The target was the DUF5666 domain-containing protein from Roseovarius.

Target sequence (possibly a single domain of the protein): MFRGTILYFSDDGGVAHIWCAKAGNPLFRARASDFPDLWPDLRVGMVVTVVGSTGTDEAQTVVTLEIAPQDEG

Starting nanobody, numbered sequentially along the chain: QVQLQESGGGLVQAGGSLRLSCVASGRFSGIDFSVWFRQAPGKERKFVAAIRGSGTVYAESVKGRFTISRDNAKNTVHLQMNSLKPEDTAVYYCHSRDGGSGREYWGKGTQVTVSS

The two are predicted to dock like this:
């Protein structure tokens, strides 16, 4: 389980690229088709918690995605 | 209390350069990663560049023109912006994670305006 930051969405908006500090430098990919109820709430710069699949090349596919608790201020 | 402060923004003509800085203060023990985002009026926030360790990632629209770097001794991240275009006009925000606490912070933003 990693904390990551949503950096950008694909051109069609169907993939979010998430940069997770503890997972090295690869970007994780979250797909809209996997998270249809959550997807409208996602924004660039949002902090999220992710679990990725194993065995992928440079980019890991996200299998669990939750919005991280937000601090006030 | 940790604060991130951006500086170096301003008004510049197309083709010009600016250097943005993001200084972390307070109980900030060290930069794990930092990201620059930008937001133009009426638009969604966009990714610009990120740095962690020796690794960097750039948005395609800024590759070859912008360079992100950091000074760990001063807890400072820089964004060198060259060959500026009117499309680069935005408020630029830094977002940094403290390697000690694991907490993430946002700066208040600095305005960059590129006139033709």
């Amino acid at each position: 389980m990693f904390r990551g930051t949503i950096l950008y969405f694909s051109d069609d908006g169907g993939v979010a690229h998430i940069w997770c500090a503890k997972a090295g430098n690869p970007l994780f990919r979250a797909r809209a088709s996997d998270f249809p109820d959550l997807w409208p709430d996602l924004r660039v710069g949002m902090v999220v918690t992710v679990v990725g699949s194993t065995g992928t090349d440079e980019a890991q596919t996200v299998v669990t995605l939750e919005i991280a608790p937000q601090d006030e201020g | 209390q940790v604060q991130l402060q951006e500086s170096g923004g301003g008004l510049v003509q197309a083709g010009g350069s600016l250097r943005l800085s993001c200084v972390a203060s307070g109980r900030f023990s060290g930069i794990d990663f930092s990201v620059w985002f930008r937001q133009a009026p009426g638009k969604e926030r966009k990714f610009v560049a990120a740095i962690r360790g020796s690794g960097t990632v750039y948005a395609e629209s800024v590759k070859g023109r912008f360079t992100i770097s950091r000074d760990n001794a001063k807890n400072t991240v820089h964004l060198q912006m060259n060959s500026l275009k009117p499309e680069d006009t935005a408020v630029y925000y830094c977002h940094s994670r403290d390697g000690g606490s694991g907490r993430e912070y946002w700066g208040k933003g600095t305005q960059v305006t590129v006139s033709s």

Every structure and binding outcome described here came from prediction, and nothing was measured.

The first mutant carried R52K in the binder's CDR2, where the arginine lay against target W19 and A21. Benchmarked against the running best, then the starting design, it ranked lower for predicted binding and was set aside. The mutant could not be placed reliably on the target, so the lysine's contacts were unknown. Because lysine retained the positive charge, the loss suggested a role for arginine's longer reach or flat guanidinium group.

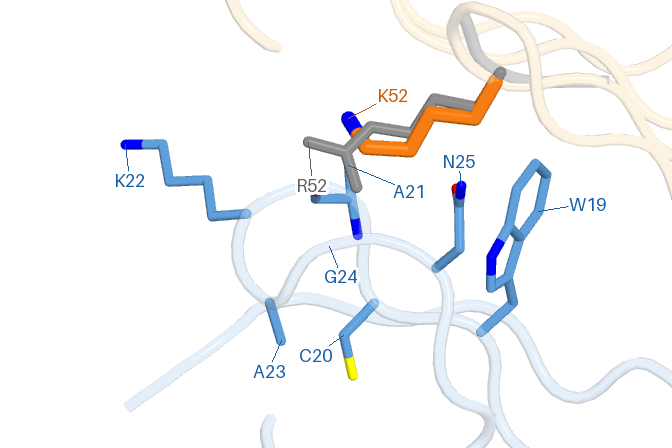
R52K laid onto the earlier design's pose near target W19, A21 and K22, with the old side chain in gray, the new one in orange and target residues in blue. The close-ups each come from a single predicted structure, whose polar contacts are dashed; only those that persist from model to model count as bonds in the text.

F33W enlarged a CDR1 ring that also rested on target W19 and A21. The replacement appeared to impair modelled binding and was not kept. No dependable model of the complex emerged, although the double ring of tryptophan may have been too broad for the space that phenylalanine occupied.

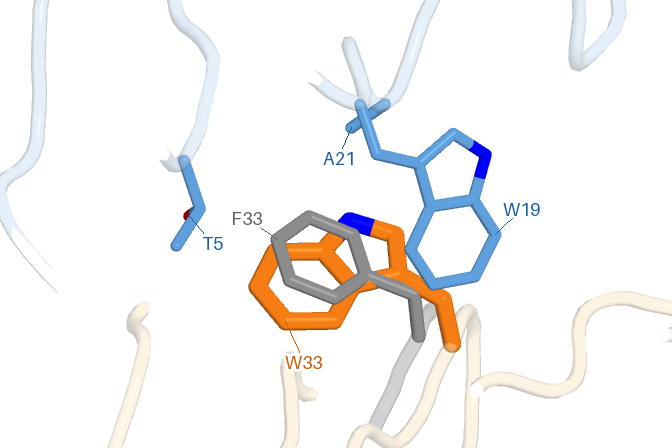
F33W beside target T5, W19 and A21.

R52E reversed the charge of the binder arginine that contacted target W19 and A21. The predicted direction for binding was downward, and arginine stayed. The binding geometry was left uncertain. As the positively charged lysine had also fared worse, loss of arginine's shape was a likelier common cause than charge alone.

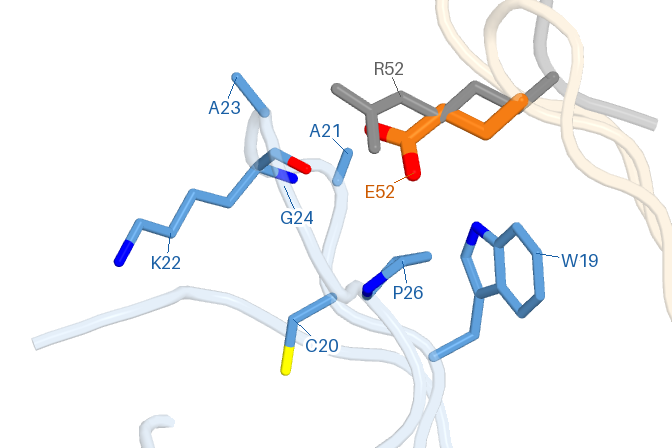
R52E near target W19, A21, K22 and P26.

H95T shortened a CDR3 side chain that packed against target T5 and hydrogen-bonded to it. Compared with the running best, the mutant ranked about equally for predicted binding, and histidine was retained. Threonine made no consistent target contact, but binder R45 gained a hydrogen bond to the backbone of target V44, and binder R97 settled against target R3. These gains may have offset the lost interactions.

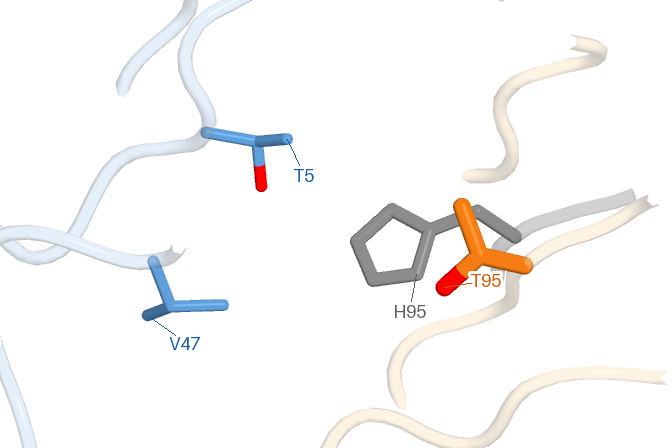
H95T with target T5 and V47.

G55S added a small polar side chain in CDR2, where glycine only grazed target N25. It appeared to weaken predicted binding and was discarded. The models gave no trustworthy arrangement from which to read the cause. Serine possibly cost the loop some of glycine's backbone freedom while offering little surface in return.

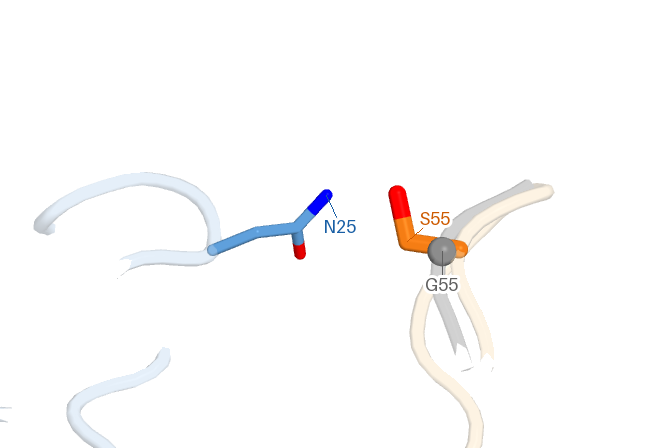
G55S superimposed on the earlier design's pose, next to target N25.

R52I put a branched hydrophobic residue in place of the binder arginine lying on target W19 and A21. Computed binding moved downward, leaving the running best unchanged. The mutant had no well-defined docking position. With positive, negative and nonpolar substitutes all ranking lower, the site seemed to favor arginine's particular combination of length, flatness and hydrogen-bond donors.

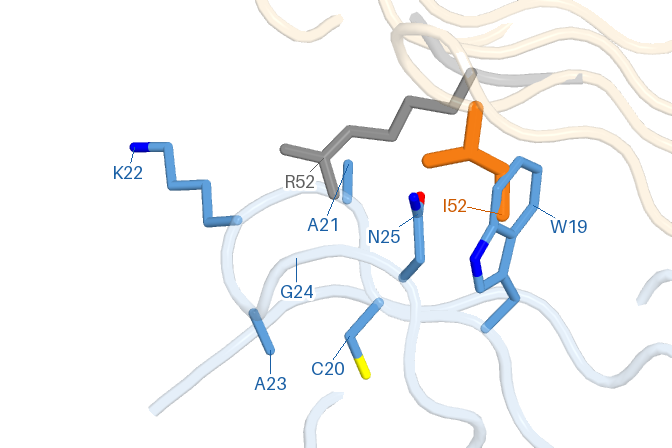
R52I laid onto the earlier design's pose, alongside target W19, A21 and K22.

I51F introduced an aromatic ring at a CDR2 position that made only glancing contact with target W19. Set against the running best, this mutant ranked lower for predicted binding and was dropped. Its placement was too uncertain for contacts to explain the result. Isoleucine may have mattered mainly as a support for the loop.

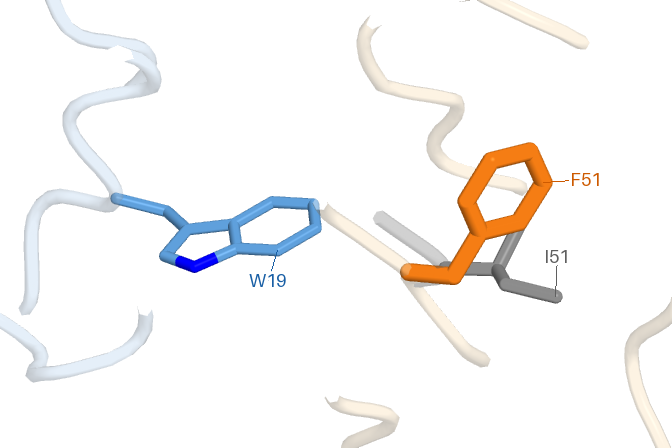
I51F overlaid on the earlier design's pose, with target W19.

G55F placed a large ring at the CDR2 glycine that brushed target N25. It appeared to improve predicted binding, and the mutant became the running best. The phenylalanine packed against target G24, N25 and P26, while binder E104 gained packing and a salt bridge with target R3. Unlike serine, the ring was probably large enough to cover this target loop, whose glycine and proline offered surfaces suited to a flat, nonpolar partner.

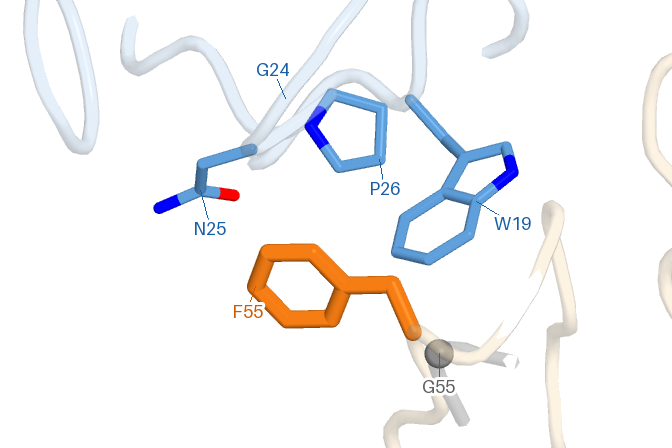
G55F with target W19, G24, N25 and P26.

On the G55F background, A50V added two methyl groups to a CDR2 alanine that sat against target W19. Predicted binding went sharply downward, and alanine was kept. No credible bound arrangement was obtained. The alanine plausibly filled a tight space in which a branched side chain would have pushed the two surfaces apart.

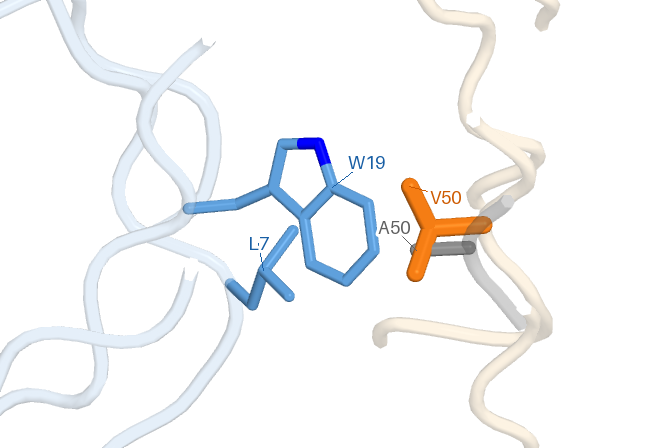
A50V next to target L7 and W19.

E104S removed a CDR3 glutamate that packed against target R3 and V47 and formed a salt bridge with that arginine. Benchmarked against the running best, the mutant ranked far higher for predicted binding, and G55F+E104S was carried forward. Serine only skimmed target V47, D71 and E72. Elsewhere, binder A50 reached target L7, binder F55 reached target W19, and the backbone of binder I51 hydrogen-bonded to the same tryptophan. A close approach between the positive charges of binder R97 and target R3 also disappeared. Giving up the salt bridge may therefore have let the nanobody settle with CDR2 more snugly seated.

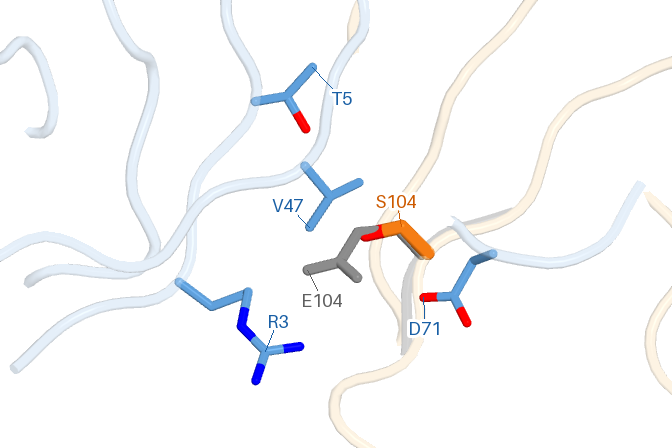
E104S among target R3, T5, V47 and D71.

F55G restored the binder's original glycine in place of the ring that now covered target W19, G24, N25 and P26. The reversion appeared to impair modelled binding severely and was rejected. Glycine kept only a marginal contact with target W19. The backbone hydrogen bond of binder I51 was lost, as was the packing of binder R45 on target V44, and a new salt bridge between binder R103 and target D71 evidently did not compensate. The ring thus seemed to help hold the surrounding interface in position.

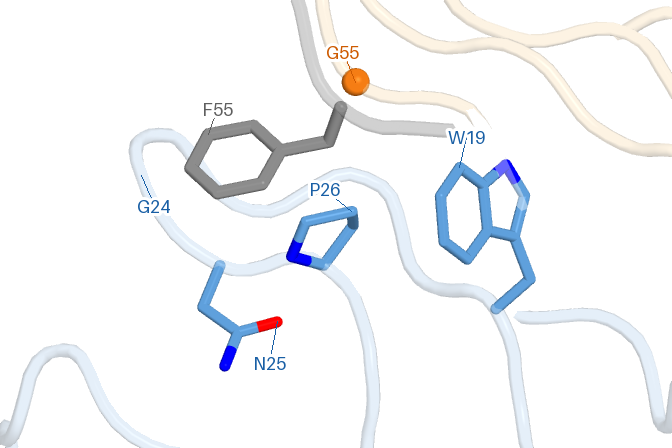
F55G beside target W19, G24, N25 and P26.

S104D returned a negative charge to the CDR3 site where serine lightly touched target V47, D71 and E72. The direction for predicted binding was steeply downward, so serine remained. Aspartate re-formed the salt bridge with target R3 and packed against target V47. Binder R97 hydrogen-bonded to the backbone of target R3, and their like charges were again close. Meanwhile, binder R45 lost its packing on target V44, binder A50 its packing on target L7, and binder I51 its backbone hydrogen bond to target W19. Both acidic residues thus seemed to buy one salt bridge at the cost of a better overall fit.

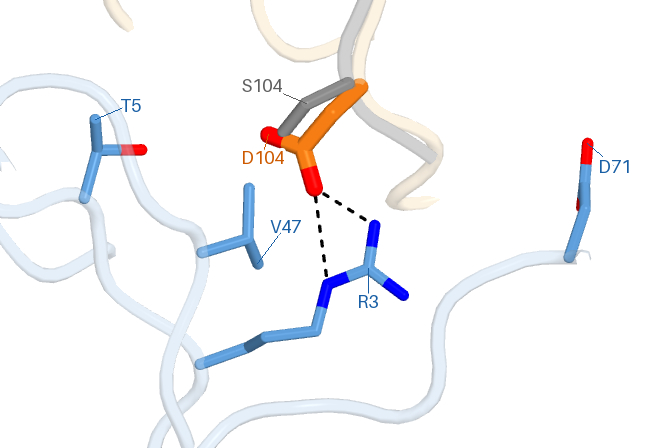
S104D with target R3, T5, V47 and D71.

V35M lengthened a CDR1 side chain that rested on target L7. Relative to the running best, the mutant ranked far lower for computed binding and was not retained. The complex could not be modelled with confidence. Since both residues were hydrophobic, the likely difficulty was fitting the longer methionine against the leucine.

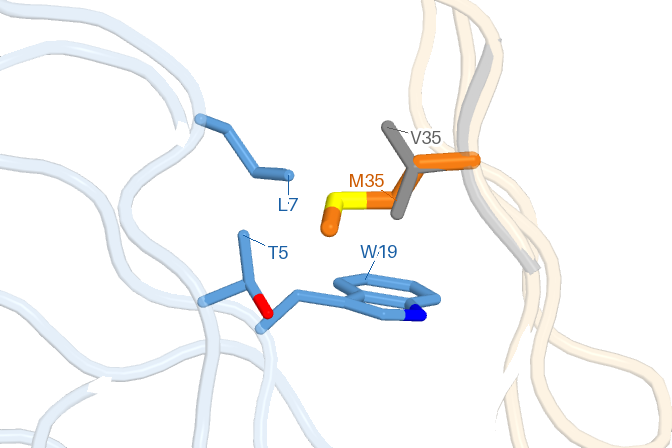
V35M superimposed on the earlier design's pose, near target T5, L7 and W19.

I51K placed a charge at the CDR2 residue whose backbone hydrogen-bonded to target W19. It appeared to reduce predicted binding greatly, and isoleucine stayed. The lysine made only faint contact with the tryptophan, and the hydrogen bond was absent. Together with I51F, this suggested that isoleucine's branched, nonpolar side chain held the backbone in a shape suited to the target.

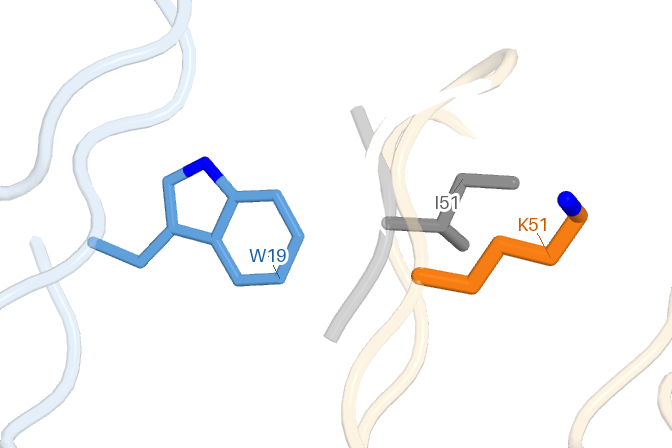
I51K alongside target W19.

F33Y added a hydroxyl to the CDR1 ring, which by then contacted target T5, W19, C20 and A21. Predicted binding moved upward, making F33Y+G55F+E104S the running best. Tyrosine preserved those contacts, extended to target G4, and hydrogen-bonded to both the backbone and the side chain of target T5. It probably gained by reaching polar partners while keeping the single-ring shape that tryptophan had altered.

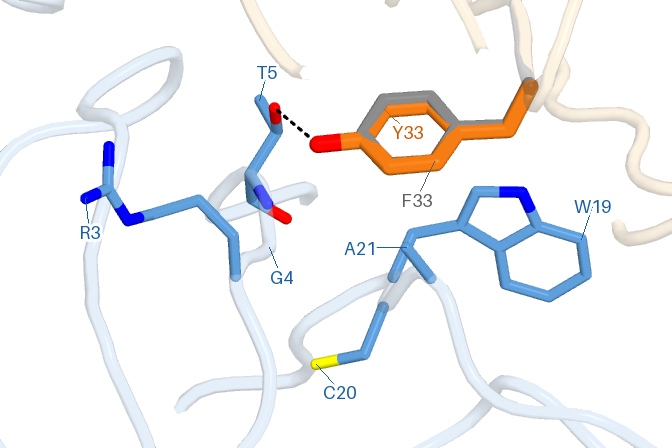
F33Y with target G4, T5, W19, C20 and A21.

T56R introduced a long, positive side chain at a CDR2 position that scarcely met target W19. Against the running best, it ranked about equally for predicted binding and was not adopted. Arginine likewise only grazed the tryptophan, and a new backbone hydrogen bond between binder S104 and target D71 brought no evident benefit. Position 56 was probably too peripheral for this exchange to matter.

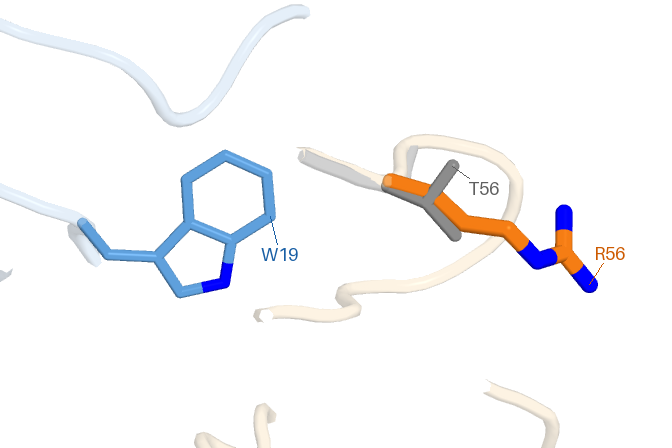
T56R near target W19.

F55Y added a hydroxyl to the CDR2 ring lying across target W19, G24, N25 and P26. It appeared to have essentially no effect on predicted binding, and phenylalanine was kept. Tyrosine packed against the same residues, suggesting that the ring supplied the benefit and that the hydroxyl, unlike the one at binder position 33, found no useful partner.

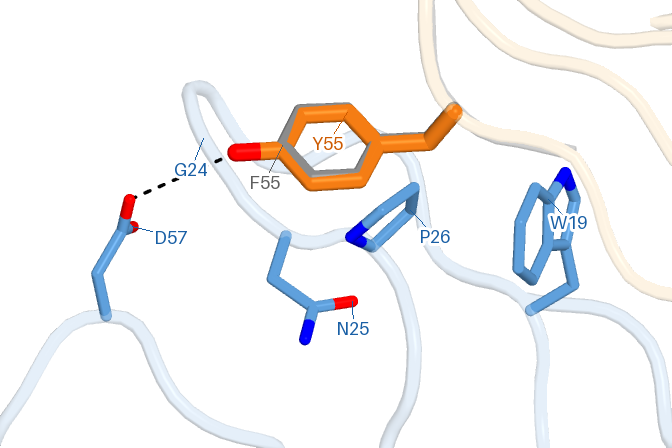
F55Y beside target W19, G24, N25, P26 and D57.

The best design overall was F33Y+G55F+E104S, which ranked far above the starting nanobody for predicted binding and had a confidently modelled interface.

Final sequence: QVQLQESGGGLVQAGGSLRLSCVASGRFSGIDYSVWFRQAPGKERKFVAAIRGSFTVYAESVKGRFTISRDNAKNTVHLQMNSLKPEDTAVYYCHSRDGGSGRSYWGKGTQVTVSS

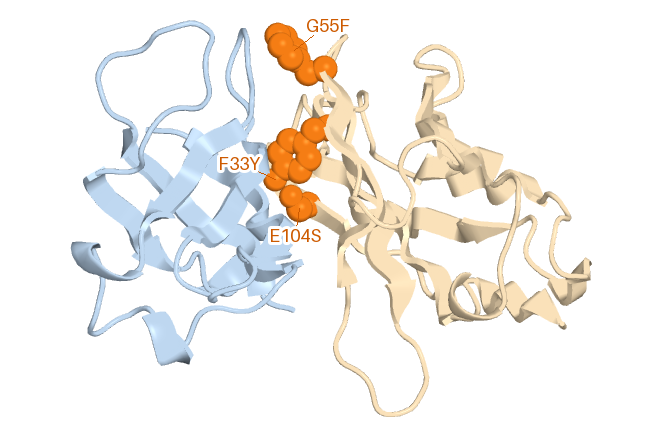
The whole final complex, with the target in pale blue, the binder in pale orange and the side chains that differ from the start as orange spheres.

Overall, the predictions favored a binder that fitted closely around target T5, L7, W19 and the loop from A21 to P26. On the binder, they favored tyrosine at 33 for packing and hydrogen bonding, and phenylalanine or tyrosine at 55 to cover that loop. Arginine was preferred at 52, where in the final model it lay along target W19, A21, K22 and P26 and hydrogen-bonded to the K22 backbone. Compact side chains suited positions 35 and 50, isoleucine suited 51, and a small, neutral serine suited 104. Framework residues F37, R45, F47 and W106 covered the target patch around L7, Y8, V44 and G45 but were never varied, while binder positions 56 and 95 each tolerated the one replacement tried.

The predictions disfavored extra bulk at binder positions 35 and 50, tryptophan at 33, glycine or serine at 55, and every tested substitute for I51 or R52. They also disfavored an acidic residue at 104, even though it formed a salt bridge with target R3.